Biochemist: The target is DrrA, the daunorubicin/doxorubicin resistance ATP-binding protein from Thermodesulfobacteriota, possibly just one domain of it: MDYVIEAENLRKTFGAFTAVDGITFRARRGECFGILGPNGAGKTSTIRMIYGFSPLSGGTLRVLGEDVTRRRSLRRVKYRIGVCQQDNNLDPELSVLQNLEVYASYFDIAAPKAAGRALELLRFIALENRRDTAVPELSGGLMRRLVLARALINEPDLLILDEPTTGLDPQ

The starting nanobody is: DVQLVESGGGLVQPGGSLRLSCAASESIFKNRSKAWYRQGPGEQRELVAVIFGGGLTLYADSVKGRFTISRDNAKNMVYLLMSNLRPEDTAVYYCNRISGAPWGQGTQVTVSS

In silico complex, binder last:
């Protein structure tokens, strides 16, 4: 009964294109993200509505008990969610450490705190010794670890994994 | 008042087990992520395990397969079950949010052969 995401007739349109067409679902504690939406463009649009990067075109959406259509609630939810999307979206022009530091700025984390936080997370995922490595030099598994660290930079209460963490799964 | 109190540490032989506990007030427990950190002698504090509000858990590579983080919402408790302990696990262990401050006093775990 303890739902972290609740969507009812959720819609997203871009002009004449319908990306999400009236879907209804709920996610409980411990459920994998894979049950949250249709594949392709609809899945990406649904994820972006959940963490507040894209407004709904219709229906209702509650995340962590907050109605994300309300501006004040949206701000609270956005800062409490981390997302690991299927597409890594790492900046190939930036080092491992720089990718984390730049992302931290999007959450208004001051630069000294961002640097400390980024290094702490790199130690957590065992990538600190690669901190100055250019992203294209990383294996796919290491890239997924970096994406995980990036998703943790804002201290989330809910982590959404678009694909199960096969490259991150510990033994 | 926001209070996090760690307990359950002690002296143990290599290969042994301990369960650490973290008591939290209801005000900070609701759907919040919790984490265990540790700080060894002369070392920086490091994140070792996280449990999110949604129930997902993550572990540092150094403790995967040996440590289990869990929570009991009814008792406002977070636990760290440590098994197959090694001397390098010797540290003061802290319970907090992912990046949290302020820190409690922590609980000492010593693994000695």
């Amino acid at each position: 009964m303890d739902y972290v995401i609740e969507a009812e007739n959720l819609r997203k349109t871009f002009g004449a294109f319908t990306a999400v067409d009236g879907i209804t679902f709920r996610a409980r504690r411990g459920e994998c993200f894979g049950i949250l939406g249709p594949n392709g463009a609809g899945k990406t649009s649904t994820i972006r509505m959940i963490y507040g990067f894209s407004p709904l075109s219709g229906g209702t959406l509650r995340v962590l008990g907050e109605d994300v259509t309300r501006r004040r609630s949206l701000r609270r939810v956005k800062y409490r969610i981390g997302v690991c999307q299927q597409d890594n979206n790492l900046d190939p022009e930036l080092s491992v450490l720089q990718n984390l530091e730049v992302y931290a700025s999007y959450f208004d984390i001051a630069a000294p705190k961002a640097a400390g936080r980024a290094l702490e997370l790199l130690r957590f995922i065992a990538l600190e010794n690669r901190r100055d490595t250019a992203v294209p030099e990383l294996s796919g598994g290491l890239m997924r670890r970096l994406v995980l660290a990036r998703a943790l930079i804002n201290e989330p209460d809910l982590l959404i994994l678009d694909e199960p963490t096969t490259g991150l799964d510990p033994q | 008042d926001v209070q996090l109190v760690e307990s359950g540490g002690g002296l143990v032989q290599p290969g042994g087990s301990l369960r650490l506990s973290c008591a939290a007030s209801e005000s900070i427990f609701k759907n919040r992520s919790k984490a265990w950190y540790r700080q060894g002698p002369g070392e920086q504090r490091e994140l070792v395990a996280v449990i999110f509000g949604g129930g997902l858990t993550l572990y540092a590579d150094s403790v995967k397969g040996r440590f289990t983080i869990s929570r009991d919402n009814a008792k406002n408790m977070v636990y760290l079950l440590m098994s197959n302990l090694r001397p390098e696990d010797t540290a003061v262990y802290y319970c907090n949010r992912i990046s949290g401050a302020p820190w409690g006093q922590g609980t000492q775990v010593t693994v000695s052969s």

Numbering runs sequentially along each chain. Where does the nanobody sit?

Structural biologist: Its CDR2 covers a hydrophobic patch formed by the target's Phe124, Leu148, Leu152, Leu159 and Leu161. CDR1 and CDR2 meet the target loops carrying Arg29, Gly30 and Glu155 to Asp157, while CDR3 reaches Glu155 and the helix bearing Arg117. All structures and binding changes here are computed, not measured.

Biochemist: With that nanobody as the baseline, does R32W with F52K strengthen or weaken the complex?

Structural biologist: Arg32 in CDR1 forms a salt bridge with target Asp157, and Phe52 in CDR2 lies against target Leu152, Pro156, Asp157 and Leu159. The mutant is predicted to weaken it greatly, with no reliable pose. Burying lysine among leucines is a plausible cost.

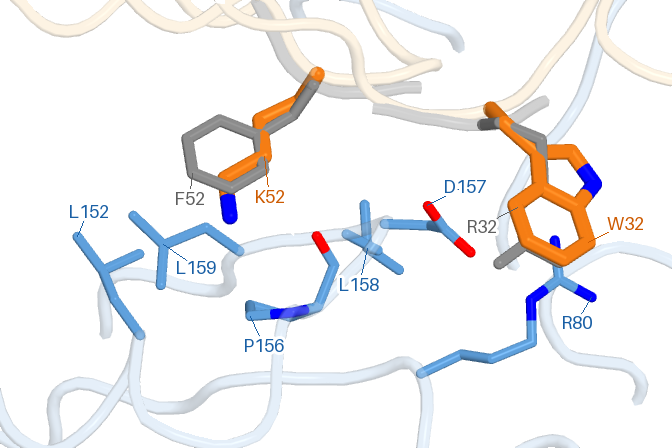
F52K and R32W overlaid on the baseline pose near target Leu152, Asp157 and Leu159, with old side chains gray, new ones orange and target residues blue. The close-ups each come from a single predicted structure, whose polar contacts are dashed; only those that persist from model to model count as bonds in the text.

Biochemist: Imagine the baseline with S33E and G55D. How would its affinity compare?

Structural biologist: Ser33 hydrogen-bonds to target Asp157 and the Pro156 backbone; Gly55 grazes target Gly30. Predicted affinity is far lower, and the pose is uncertain. Added acids may be repelled by target Glu155 and Asp157.

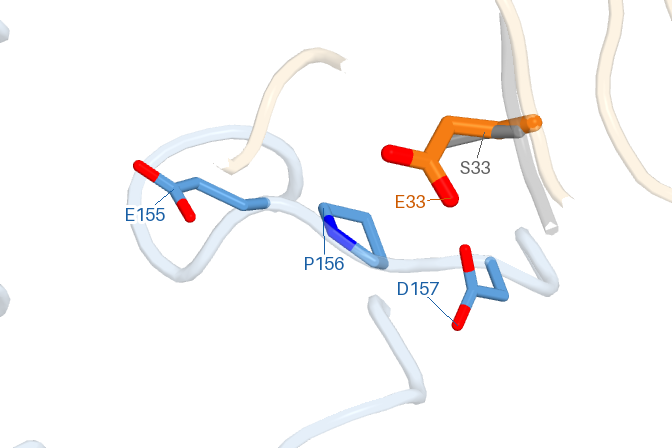
S33E overlaid on the baseline pose beside target Glu155, Pro156 and Asp157.

Biochemist: What happens with F52Y and G53R?

Structural biologist: Next to Phe52 on the leucine patch, Gly53 bonds through its backbone to target Arg29 and Asp157. Modelled binding gets much weaker, without a dependable pose. The hydroxyl may be hard to bury, or the arginine may repel Arg29.

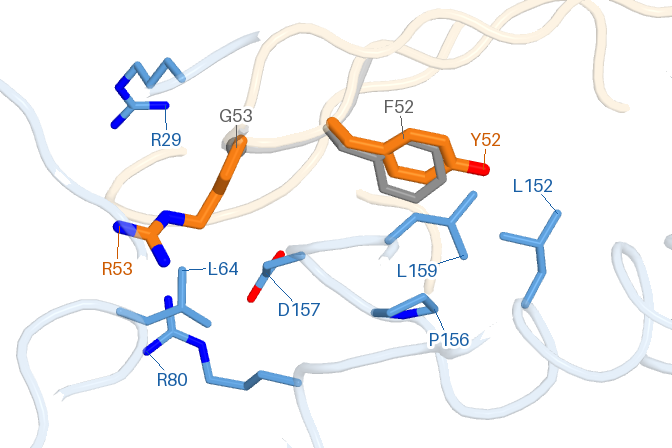
F52Y and G53R overlaid on the baseline pose near target Arg29, Leu152 and Asp157.

Biochemist: Do F52P and S99T strengthen or weaken the complex?

Structural biologist: Phe52 covers target Leu152 and Leu159, while Ser99 in CDR3 rests on target Arg117. The pair is predicted to weaken it sharply, leaving no convincing pose. Proline could distort the CDR2 backbone.

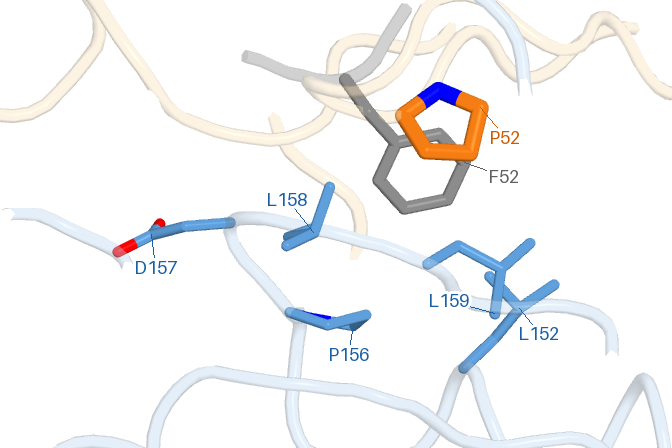
F52P among target Leu152, Pro156 and Leu159.

Biochemist: Imagine F52H with S99T instead. How does affinity compare?

Structural biologist: The same leucine and arginine contacts are at stake. Expected affinity is far lower, again with no settled pose. Histidine may be too polar here, though the shared S99T could explain both results.

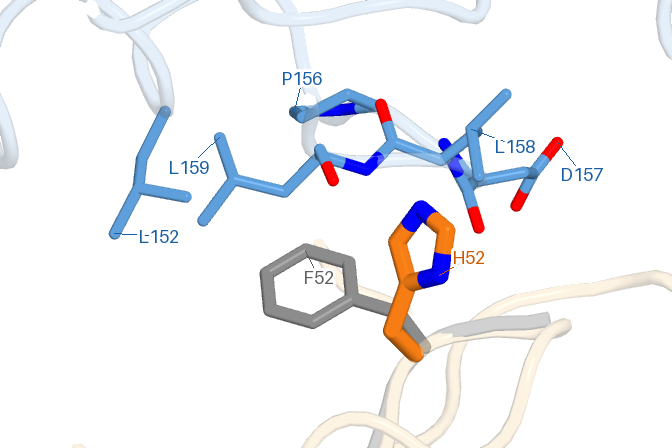
F52H overlaid on the baseline pose near target Leu152, Pro156 and Leu159.

Biochemist: What happens with S33I and F52W?

Structural biologist: Ser33 supplies hydrogen bonds at target Pro156 and Asp157, which Phe52 also touches. Predicted binding gets weaker. Ile33 meets Pro156 and Trp52 the target leucines, but the pose shifts and Gly53 loses its backbone bonds. The extra bulk probably displaces the loops.

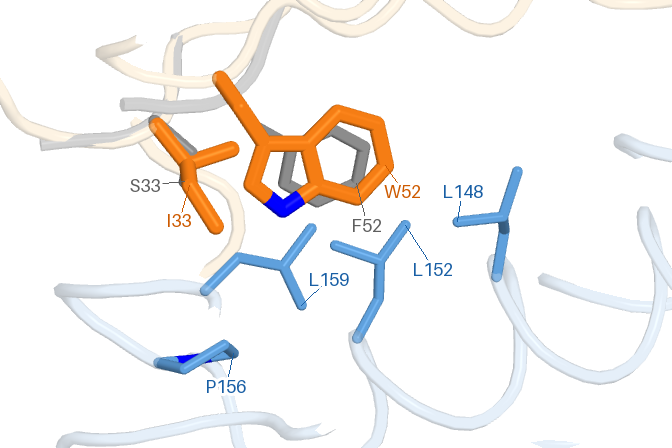
F52W and S33I near target Leu152, Pro156 and Leu159, with the baseline overlaid on the new pose.

Biochemist: Do R32N and G54D strengthen or weaken the complex?

Structural biologist: Arg32 pairs with target Asp157, and Gly54 bonds backbone to backbone with target Gly30. The prediction is a much weaker complex with no trustworthy pose. Removing a positive charge and adding a negative one near Asp157 may be responsible.

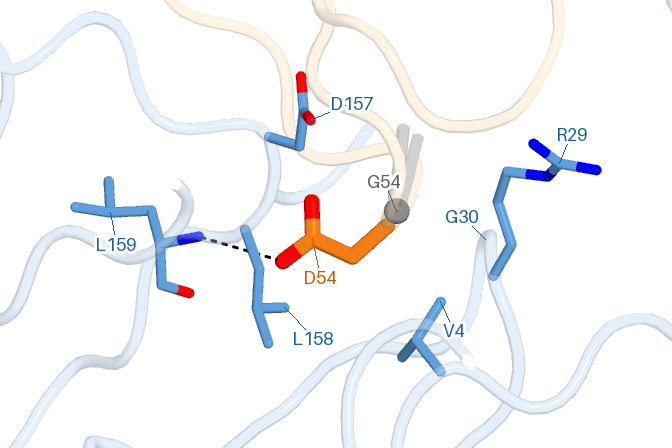
G54D near target Arg29, Gly30 and Asp157.

Biochemist: Imagine F52V with L56Q. Where would affinity stand?

Structural biologist: Phe52 sits on target Leu152 and Leu159, and Leu56 on target Leu159 and Leu161. Predicted affinity is higher, so this becomes the baseline. Val52 only brushes the patch, Gln56 keeps Leu159, and Arg32 loses its salt bridge. However, the nanobody's Tyr37, Val50 and Gly54 gain contacts with target Glu120, Phe124 and Asp157, respectively. A smaller residue 52 may let the surfaces settle together.

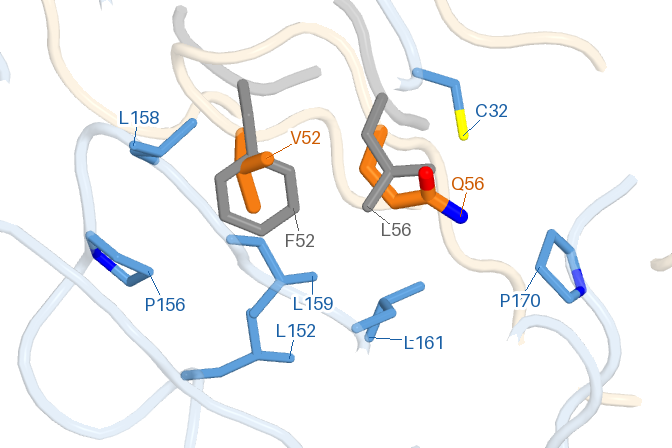
F52V and L56Q near target Leu152, Leu159 and Leu161.

Biochemist: What happens if we add R32D and S99N?

Structural biologist: Arg32 now just grazes target Asp157, while Ser99 bonds to target Glu120 through both side chain and backbone. Computed binding gets weaker. Asn99 keeps only the backbone bond, and Asp32 puts like charge near Asp157; either could matter.

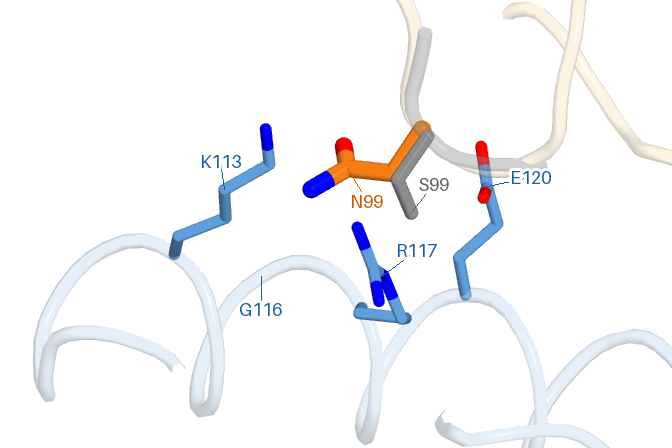
S99N beside target Arg117 and Glu120.

Biochemist: Do Y59I and S99K strengthen or weaken the complex?

Structural biologist: Tyr59 skims target Phe124; Ser99 holds target Arg117 and Glu120. They are predicted to weaken it greatly. Ile59 still skims Phe124, but Lys99 abandons both partners for target Glu155, and neighboring Ile98 loses its packing on the helix. Lysine probably fits poorly beside the positive Arg117.

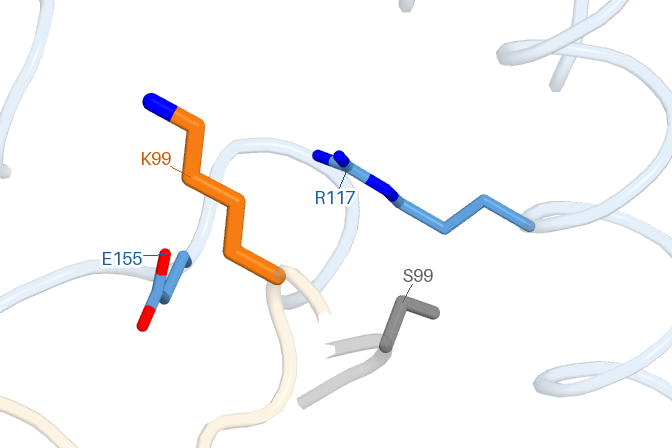
S99K near target Arg117 and Glu155, with the baseline overlaid on the new pose.

Biochemist: Imagine N31Y with G53Y. How would affinity compare?

Structural biologist: Asn31 and Gly53 both lightly touch target Arg29 and Asp157. Predicted affinity is comparable, and the baseline stays. Tyr53 lies against both residues while Tyr31 contributes little. Lost CDR3 contacts with target Glu120 and Leu121 may offset the gain.

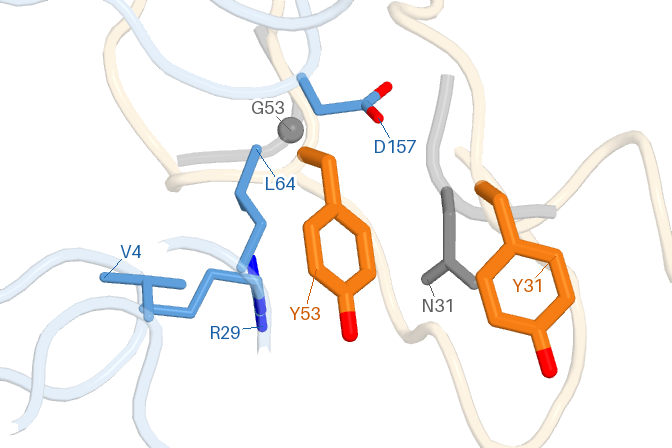
G53Y and N31Y near target Arg29 and Asp157.

Biochemist: What happens with L58F and Y59F?

Structural biologist: Leu58 nestles against target Phe124, Leu148 and Leu152, with Tyr59 at the edge. Modelled binding is roughly unchanged, so neither is kept. Phe58 trades Leu152 for Leu159, which Gln56 loses, and Phe59 stays peripheral. That looks like an even exchange of hydrophobic contact.

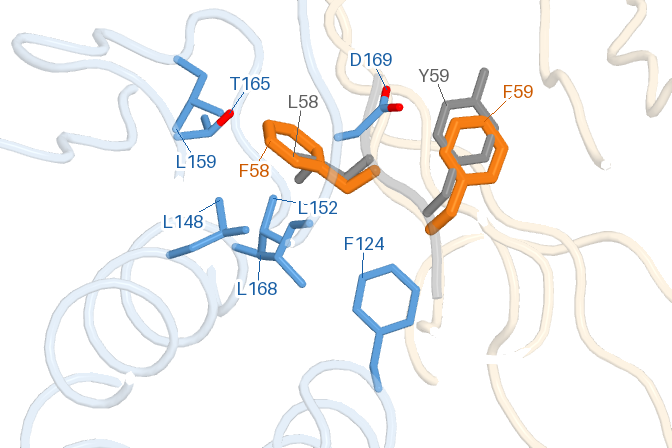
L58F and Y59F near target Phe124, Leu148 and Leu159.

Biochemist: Do G53F and G54T strengthen or weaken the complex?

Structural biologist: Gly53 makes only glancing contact, while Gly54 bonds to the backbone of target Gly30 and Asp157. They are predicted to do neither, and the baseline stands. Phe53 rests on Asp157; Thr54 preserves the bonds and reaches target Val4, Arg29 and Leu158. The contacts don't explain why this brings no gain.

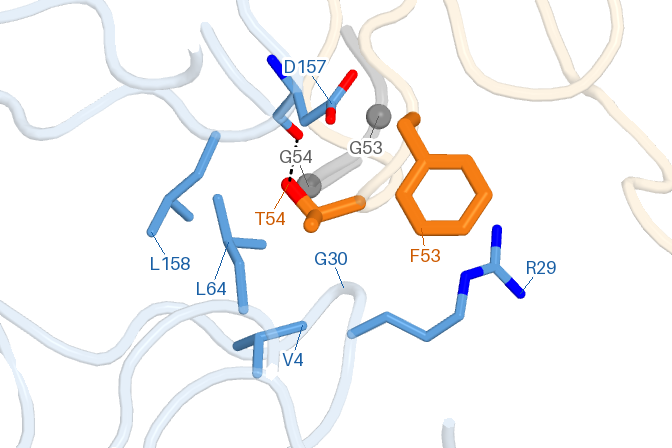
G54T and G53F near target Val4, Arg29, Asp157 and Leu158.

Biochemist: Imagine G54N with G100E. How would affinity compare?

Structural biologist: Gly54 has those same backbone bonds, and Gly100 in CDR3 has no steady partner. Predicted affinity is higher, making this the baseline. Asn54 keeps the bonds and touches target Leu158. Glu100 forms salt bridges with target Lys113 and Arg117, which plausibly outweigh its proximity to target Glu155.

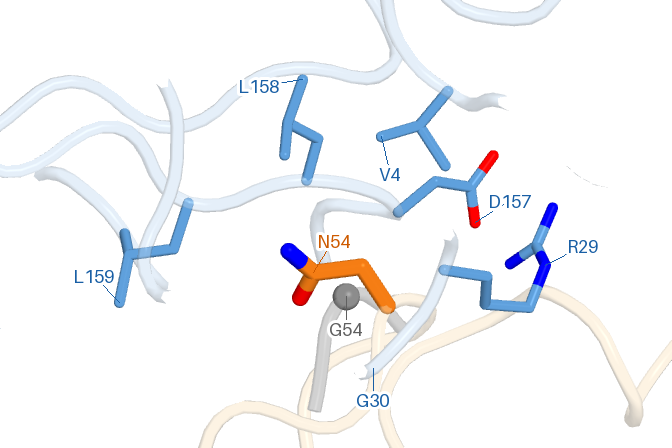
G54N near target Gly30, Asp157 and Leu158.

Biochemist: What happens with S33A and V52A?

Structural biologist: Ser33 touches target Glu155 and bonds to the Pro156 backbone; Val52 contacts target Pro156 and Leu159. Predicted binding improves, and both join the baseline. Ala33 bonds backbone to backbone with Glu155 and Pro156, Ala52 keeps Leu159, and Asn54 gains a bond to the Leu159 backbone. Smaller side chains seem to let the main chains approach.

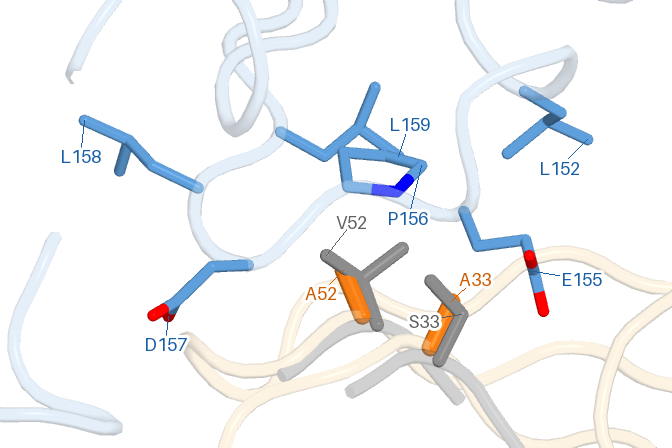
V52A and S33A near target Glu155, Pro156 and Leu159.

Biochemist: Do A52F and I98R strengthen or weaken the complex?

Structural biologist: Ala52 touches target Leu159. Ile98 lies against target Arg117, Leu121 and Glu155, with backbone bonds to Arg117 and Glu155. The mutant is predicted to weaken it. Phe52 touches more of the target, but the pose shifts, Ala33 loses Glu155, and Arg98 hardly engages. The ring may act as a wedge.

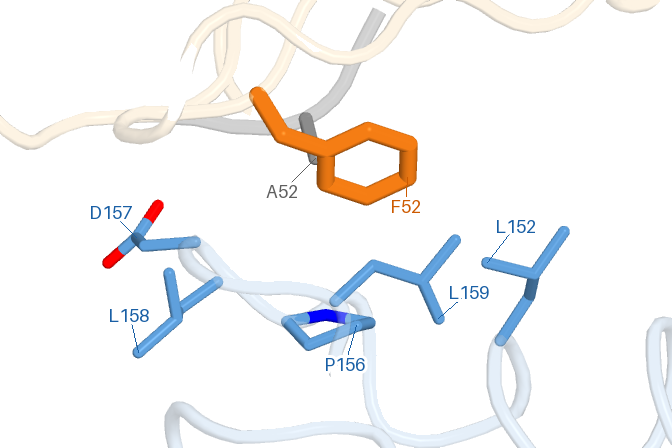
A52F among target Leu152, Pro156, Asp157 and Leu159.

Biochemist: Imagine A52F with R32G instead. How would affinity compare?

Structural biologist: Ala52 sits on target Leu159, and Arg32 now bonds to the backbone of target Asn154 and Glu155. Expected affinity is far lower. Gly32 loses those bonds, the pose shifts again, and Ala33 loses its bonds to target Glu155 and Pro156. This also suggests crowding by Phe52, though neither mutant isolates it.

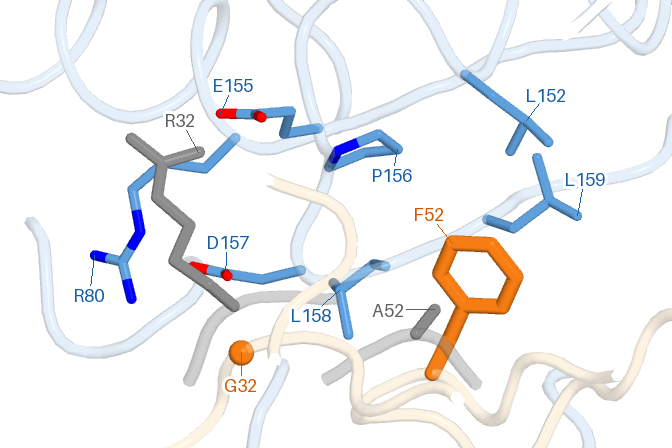
A52F and R32G near target Glu155, Pro156, Asp157 and Leu159.

Biochemist: What happens with R97K and I98Q?

Structural biologist: Arg97 forms a salt bridge with target Glu155, and Ile98 covers target Arg117 and Leu121. Computed binding gets much weaker. Lys97 loses the bridge, Gln98 leaves those helix residues and bonds to the backbone of target Leu152, and Ala33 loses its backbone bonds. CDR3 probably helps hold CDR1 in place.

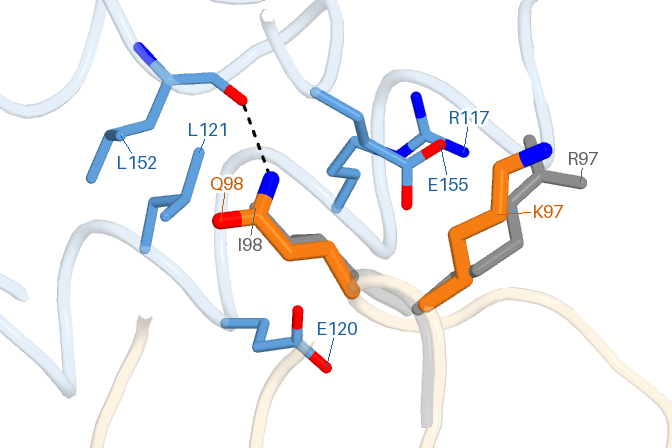
I98Q and R97K near target Arg117, Leu121, Leu152 and Glu155.

Biochemist: Which design is best overall?

Structural biologist: The one carrying S33A, F52A, G54N, L56Q and G100E. It is predicted to bind far better than the start, with a confidently modelled interface: DVQLVESGGGLVQPGGSLRLSCAASESIFKNRAKAWYRQGPGEQRELVAVIAGNGQTLYADSVKGRFTISRDNAKNMVYLLMSNLRPEDTAVYYCNRISEAPWGQGTQVTVSS

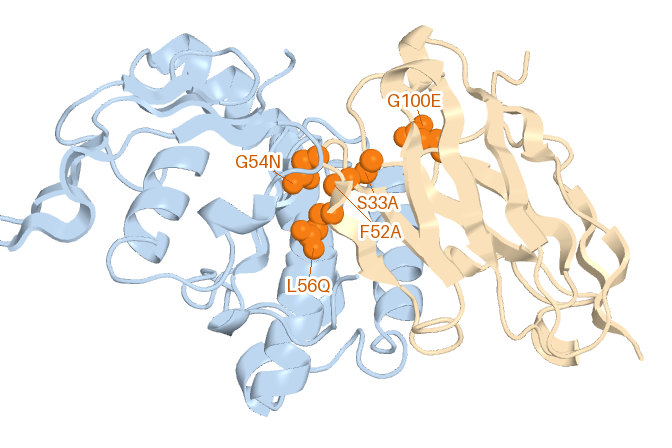
The final complex, with the target pale blue, the nanobody pale orange and side chains that differ from the start as orange spheres.

Biochemist: So what does this target want from a binder?

Structural biologist: Substitutions came in pairs, so individual roles are inferred. The predictions favor close backbone pairing with the target's Glu155 to Leu159 stretch, using alanine at nanobody positions 33 and 52 and asparagine at 54. Hydrophobic Leu47, Val50 and Leu58 cover the target's Phe124 patch, with Gln56 at its rim. In CDR3, they favor Arg97 against target Glu155, hydrophobic Ile98 on target Leu121, small Ser99 bonding to target Glu120, and acidic Glu100 facing target Lys113 and Arg117.

Keep Arg32 as well. Aromatic rings are tolerated at 53 and 58 without clear benefit. Avoid bulk or charge at 33 and 52, proline at 52, acids near target Asp157, and larger residues at 99.